Interviewer: One target arginine stands out in this site, because four binder residues in a row of six reach for it. The target is the DUF4154 domain-containing protein from Halioxenophilus aromaticivorans, and the binder is a 64-residue minibinder.

Target sequence: MLGLLLSRRRFTAKLAIALAGVYCGLVMAEDPKQQVVKAAFVFNIAKFVSWPATNQSTNQLRICSYNTSPLGTGGELLKRRKFHGKPVVLATLEQWEGINRCTILLVSADNLTRFESDRLTAEPKSTLVIADFTQHDDLAGVAYEGVHVSLVRKGTRIGFEINLTGLEESGLKVSSELLKLADIVERPR

Starting binder sequence: MEPSFDFDVYSGSDRDEAREAIIALLEKHGIDPDSPGFDFLVDLFMDFFEDEDTGDFYFFRARQ

Predicted complex (target, then binder):
């Protein structure tokens, strides 16, 4: 309601139909503001990564997930963005053979075992793998094969951890500014 | 069903207002505004929330 009234995008309010099924019932839904913060981190992390031109679609930034609505409200905001002049597209990864069309793969903690199994069948060539461990404190600080960046939470603080060895092996190029961004968000006390 | 949408998403062109909302969002999520580079992080978030076509910013309403 308020979003529809405040947005010049009244005709884009058809997106709100997809949000019509807001459920506050049996499942503890993640705070939409946290989803937005995570989406902003995903977008900003991507700014400091360079993909080989030969292995990526040149017409979009394709963010894949095993889940159909990754990052919830944050995902809806991501779809409104341009990345180096290209649209941002969220896609469900139905089958692993589609992995090399993904610029980014978002892996929830619940899908980590599936990701590990799929990766054994074929190593992604140029996909940035970002795991979301913000709801699973026991996964923070642990390096996982094929995961390049992990979103983590310490108390109320959201940050991320970088697997430098994994990034170096992946053929992705990473700006030193990514390390600076990680230090900013991890700055303790 | 014809759902009732209760979104706290709104937009506006006031850059100072957008910046204040983003600072509040970052502080709520535990990022210290006195950290070196905080303004750089705010600027990155400002860019994420800006609609490139209109120049307006998208916000969440602060939770109660």

Which arginine is it, and what surrounds it?

Designer: It is the target's Arg81. The binder's Asp47, Phe48 and Glu50 hydrogen-bond to it through their backbones, and Glu52 forms a salt bridge with it. Beside it, the binder's second helix lays Phe45, Phe48 and Phe49 over a greasy patch that includes the target's Val36, Ala40 and Leu77. The first helix, with Leu25 and His29, rests on the target's Lys33 and Val37. All of this is computed, not measured: a model predicts the interfaces and scores them, and the shifts in binding come from those scores.

Interviewer: The first variant joins two edits, p.Leu25Phe in helix 1 and p.Phe48Met in helix 2. How does it compare with the starting design, the first parent?

Designer: It is expected to be a much weaker binder, so the parent stays. Leu25 packs on the target's Lys33 and Val37, while the binder's Phe48 fills a pocket lined by Ala39, Ala40, Phe43, Leu77, Leu78 and Arg81. The variant has no reliable predicted pose. Methionine lacks the aromatic ring, which may matter, but the two edits arrive together and neither can be blamed alone.

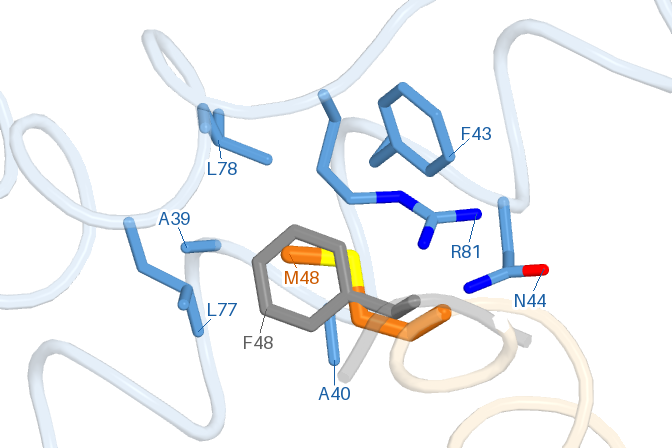
The edit p.Phe48Met, with the old side chain gray, the new one orange and target residues including Ala39, Phe43, Leu77 and Arg81 blue. The close-ups each come from a single predicted structure, whose polar contacts are dashed; the text goes by what most predictions agree on, which may be fewer bonds.

Interviewer: Next is p.Phe7Trp, in a loop near the start of the chain. Does the larger aromatic ring change anything?

Designer: The predicted effect is negative, and the parent is kept. Phe7 has no steady contact with the target here, and the tryptophan's placement is uncertain. The contacts don't explain the drop.

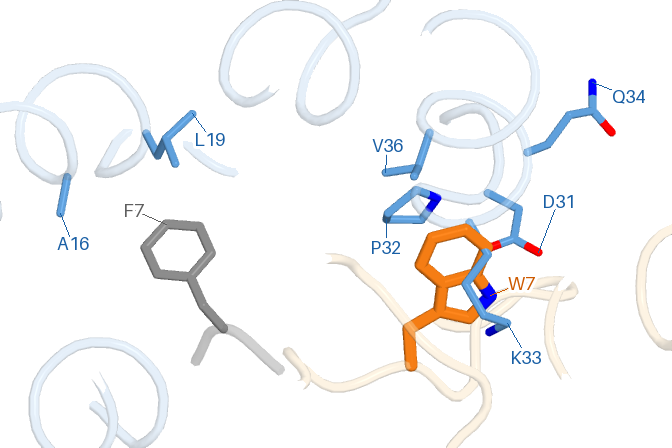
The edit p.Phe7Trp, laid onto the earlier design's pose, near target residues including Pro32, Lys33 and Val36.

Interviewer: In helix 2, p.Asp47Gln swaps a charged side chain for a neutral one of similar character. What follows?

Designer: Predicted binding is far weaker. In the unchanged parent, Asp47 makes a salt bridge with the target's Lys47, besides its backbone hydrogen bond to Arg81. Glutamine carries no charge, so it cannot form that salt bridge, which probably accounts for part of the loss. Its own contacts can't be read with confidence.

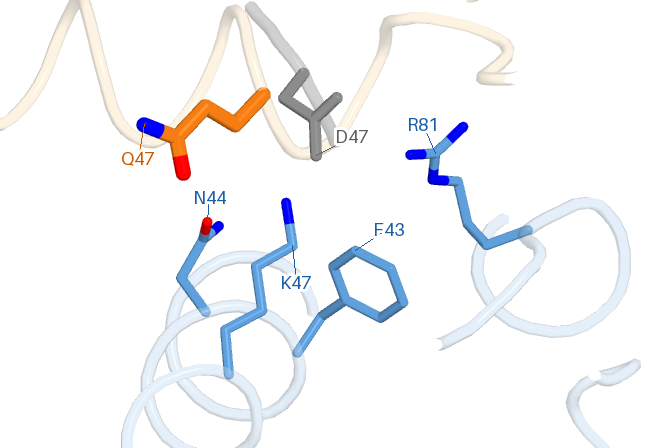
The edit p.Asp47Gln, with the target's Phe43, Asn44, Lys47 and Arg81.

Interviewer: Then p.Gly37Asn, in the loop between the helices, gives a bare position a small polar side chain. Where does that lead?

Designer: This variant is predicted to be a weaker binder, so Gly37 remains. The glycine only grazes the target's Ile184, and the model is unsure where the asparagine goes. Nothing in the contacts accounts for the result.

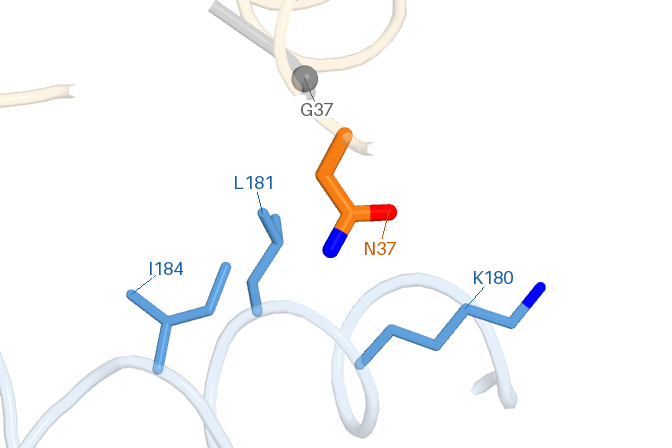
The edit p.Gly37Asn, with the target's Lys180, Leu181 and Ile184.

Interviewer: Now p.Glu52Arg, in the loop after helix 2, which reverses a charge. What is its effect?

Designer: It is predicted to destabilize the complex severely. The parent's Glu52 pairs with the target's Arg81 and lies against Lys82. An arginine would bring positive charge to two positive residues, so repulsion is the likely reason, though the variant's pose is not dependable.

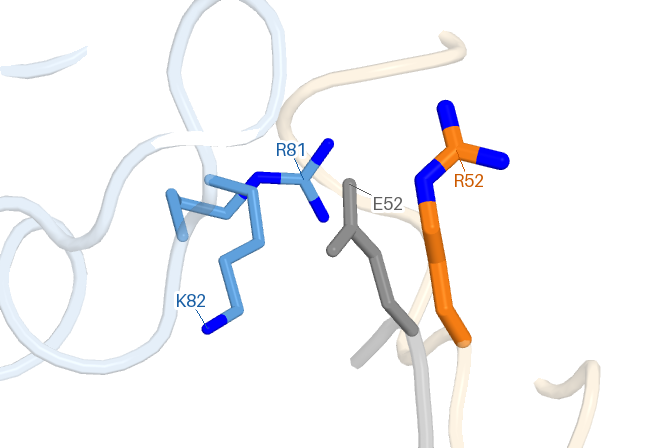
The edit p.Glu52Arg, with the target's Arg81 and Lys82.

Interviewer: What about p.Ser11Asn, in the binder's first strand, one polar residue for a slightly larger one?

Designer: Predicted binding is weaker, and the parent does not change. Ser11 has no lasting contact with the target, and the asparagine gains none that can be trusted. The cause stays open.

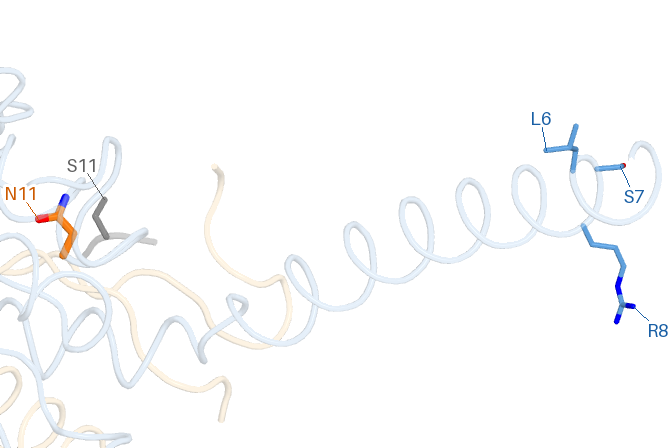
The edit p.Ser11Asn, with the target's Leu6, Ser7 and Arg8.

Interviewer: Position 52 returns with p.Glu52Val, which removes the charge instead of reversing it. Does that fare differently?

Designer: Not by much: it too is expected to be a far weaker binder. Valine cannot replace the salt bridge to the target's Arg81. Taken with the arginine edit, this suggests that the negative charge itself matters here. Again, the new pose is too uncertain to describe.

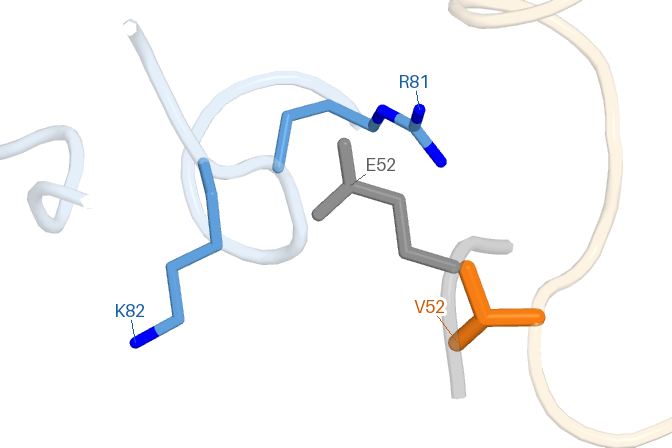
The edit p.Glu52Val, with the target's Arg81 and Lys82.

Interviewer: Back in helix 2, p.Phe49Leu trades an aromatic side chain for a smaller greasy one. How does it do?

Designer: Much worse than the parent in predicted binding. Phe49 packs on the target's Val36 and Leu77. Leucine is still hydrophobic but smaller and without a ring, so it probably covers them less well. No firm pose shows what it touches instead.

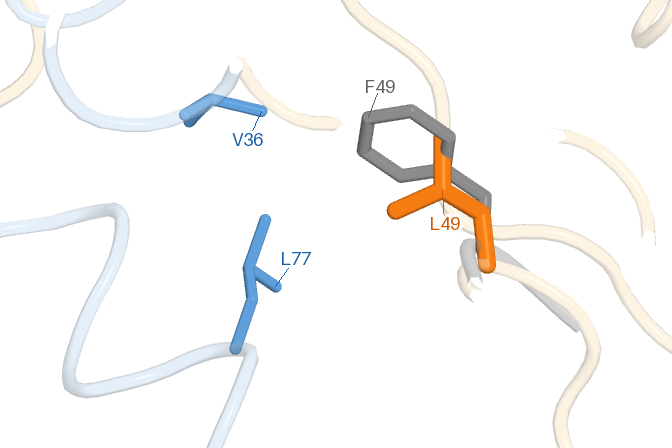
The edit p.Phe49Leu, laid onto the earlier design's pose, with the target's Val36 and Leu77.

Interviewer: A gentler change is p.Ile31Val, in the loop just after helix 1. Is it neutral?

Designer: No, the predicted effect is negative, and Ile31 stays. It has only light contact with the target's Phe41, Ile158 and Val185. Valine is slightly smaller and may lose some of that touch, but this is tentative, as its pose is unclear.

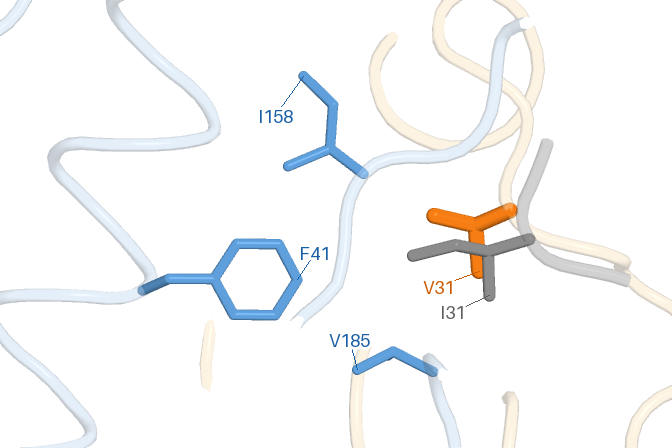
The edit p.Ile31Val, with the target's Phe41, Ile158 and Val185.

Interviewer: With p.Phe45Tyr in helix 2, the ring stays and a hydroxyl is added. What does that do?

Designer: It is predicted to destabilize the complex by a large margin. The parent's Phe45 sits against the target's Val37, Ala40 and Phe41, all nonpolar. A polar hydroxyl probably suits that setting poorly, although the model offers no trustworthy view of the tyrosine.

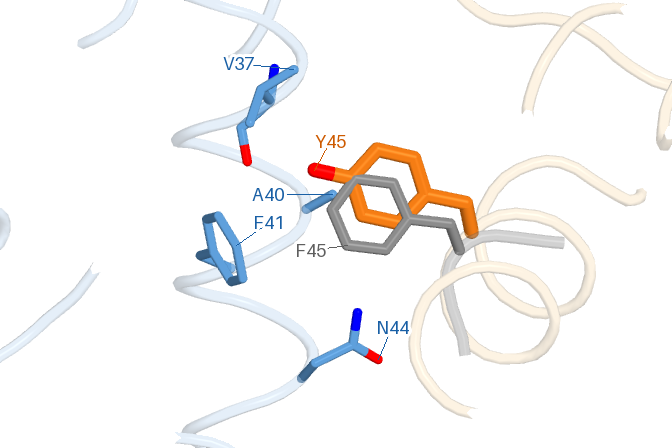
The edit p.Phe45Tyr, laid onto the earlier design's pose, with the target's Val37, Ala40, Phe41 and Asn44.

Interviewer: Leu25 is now edited alone, as p.Leu25Val. What is the result?

Designer: A weaker binder, by prediction, so leucine is retained. It packs on the target's Lys33 and the greasy Val37. Valine is shorter and likely covers them less fully, but its actual contacts remain unresolved.

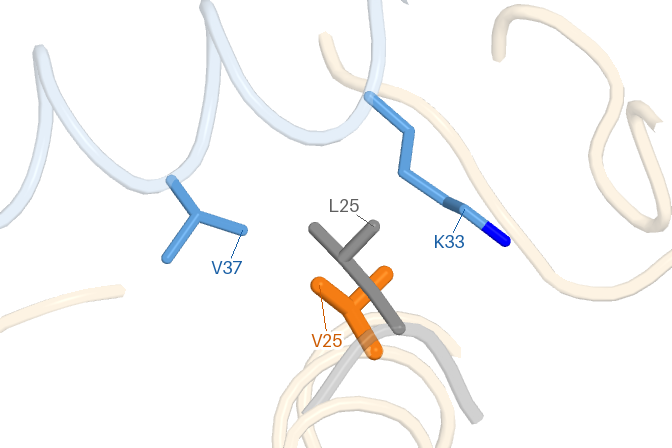
The edit p.Leu25Val, with the target's Lys33 and Val37.

Interviewer: Position 31 comes up again with p.Ile31His, a polar ring in place of a greasy chain. Which way does it go?

Designer: Predicted binding is stronger, and His31 joins the parent. Where isoleucine made only light contact, the histidine packs on the target's Arg157, and its side chain hydrogen-bonds to the backbone of Ile158. The binder's His29 also gains a backbone-to-backbone hydrogen bond with Ile158. A side chain that is both flat and polar seems to suit this spot.

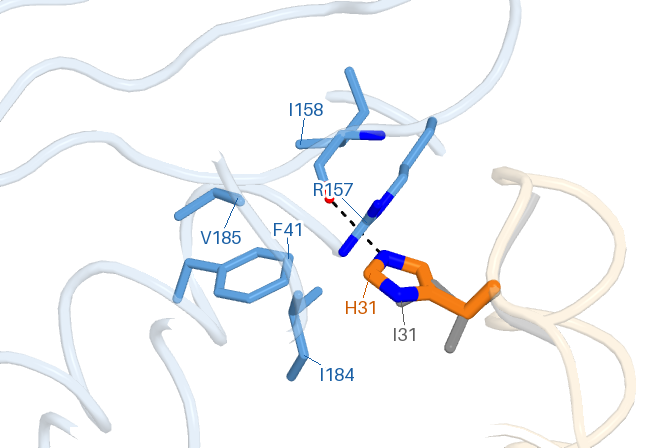
The edit p.Ile31His, with target residues including Phe41, Arg157 and Ile158.

Interviewer: On the parent with His31, p.Phe49Tyr tests a hydroxyl at position 49. What happens?

Designer: The variant is expected to be a much weaker binder. Phe49 still faces the target's Val36 and Leu77, and a polar group is probably unwelcome beside them. Since leucine also does badly here, both the ring and its nonpolar character appear to count. The tyrosine's pose is unsettled.

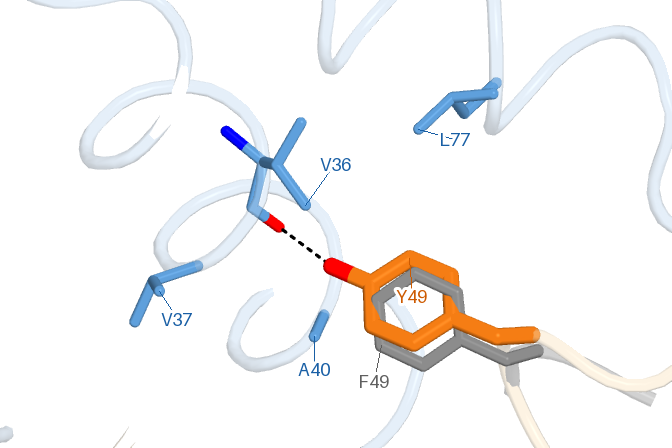
The edit p.Phe49Tyr, with the target's Val36, Val37, Ala40 and Leu77.

Interviewer: Gly37 is edited once more, this time as p.Gly37His. Does it behave like the asparagine?

Designer: It does not: this edit is predicted to stabilize the complex, and the parent now carries His37 along with His31. Glycine had no steady contact, whereas the histidine packs on the target's Lys180. Its larger side chain plausibly supplies surface that glycine lacks.

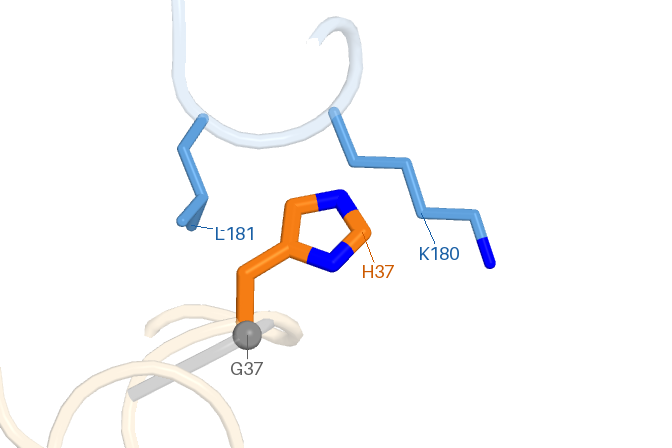
The edit p.Gly37His, with the target's Lys180 and Leu181.

Interviewer: Next, p.Glu50Gln, in the loop after helix 2, removes a negative charge near Arg81. What does the model say?

Designer: The predicted effect is positive, and Gln50 enters the parent. Yet the listed contact is the same before and after, a hydrogen bond from the residue's backbone to the target's Arg81. The contacts give no reason for the gain.

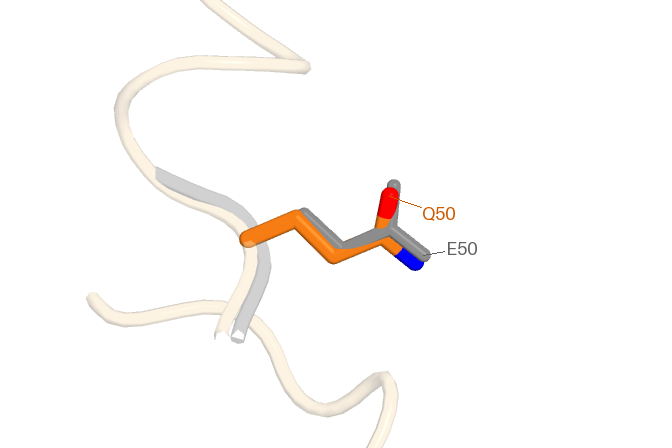
The edit p.Glu50Gln, with no target residue close enough to be drawn.

Interviewer: Another pair follows: p.Met1Leu at the chain's start and p.Lys28Glu in helix 1. How does that variant compare with the parent?

Designer: It is expected to be a stronger binder, and both edits are kept. Neither Met1 nor Leu1 holds a steady contact. Lys28 only brushed the target's Asp31, Lys33 and Thr156, while Glu28 forms a salt bridge with Lys33, despite sitting near the like charge of Asp31. The binder's Phe60 also shifts, gaining Lys33 and losing Leu77. The salt bridge is a plausible contributor, but the edits were not separated.

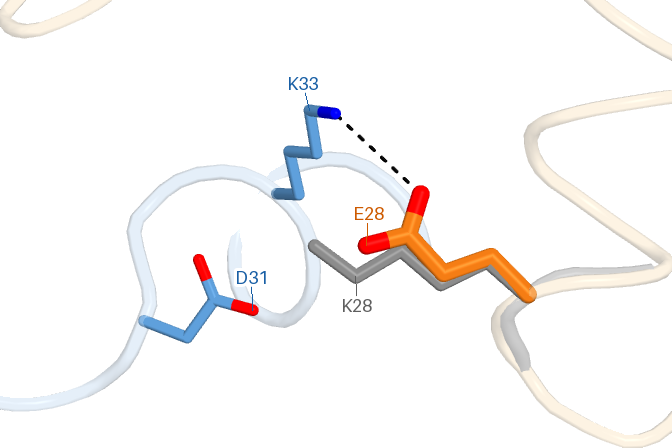
The edit p.Lys28Glu, with the target's Asp31 and Lys33.

Interviewer: Which design is best overall?

Designer: This latest one, carrying Leu1, Glu28, His31, His37 and Gln50. Its predicted binding is far stronger than the starting design's, and its modelled interface is confident.

Final binder sequence: LEPSFDFDVYSGSDRDEAREAIIALLEEHGHDPDSPHFDFLVDLFMDFFQDEDTGDFYFFRARQ

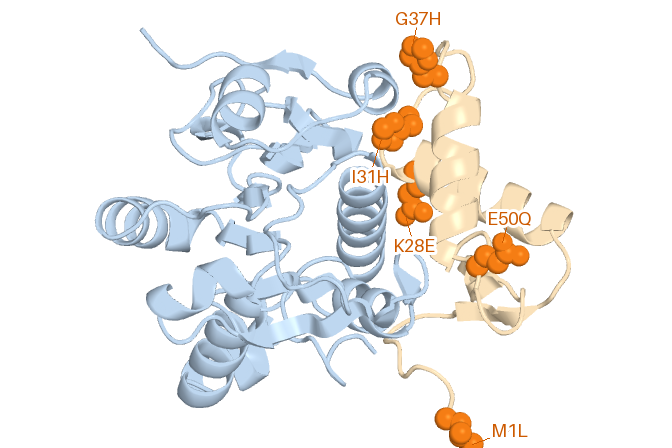
The whole final complex, target pale blue and binder pale orange, with the side chains that differ from the start as orange spheres.

Interviewer: So what does this target want from a binder?

Designer: The predictions favor a nonpolar aromatic core on helix 2. Phe45 and Phe49 should stay phenylalanine, since an added hydroxyl costs a great deal at either, and leucine fails to replace Phe49. Phe48 probably belongs with them, though it was only edited alongside Leu25. Leu25 itself is favored over the shorter valine.

Around that core, the target is rich in positive charge, and the predictions favor acidic side chains at 47 and 52, facing Lys47, Arg81 and Lys82. Avoid neutral replacements at both, and positive charge at 52. Glu28 facing Lys33 fits the same pattern, with the doubt that it came with Leu1. Acidity is not a blanket rule, however, because glutamine is preferred over glutamate at 50.

In the loop between the helices, histidine is favored at 31 and 37, where it reaches Arg157, Ile158 and Lys180. Valine at 31 and asparagine at 37 are not adequate substitutes. Phe7 and Ser11 are also best left alone, for reasons the contacts leave unclear.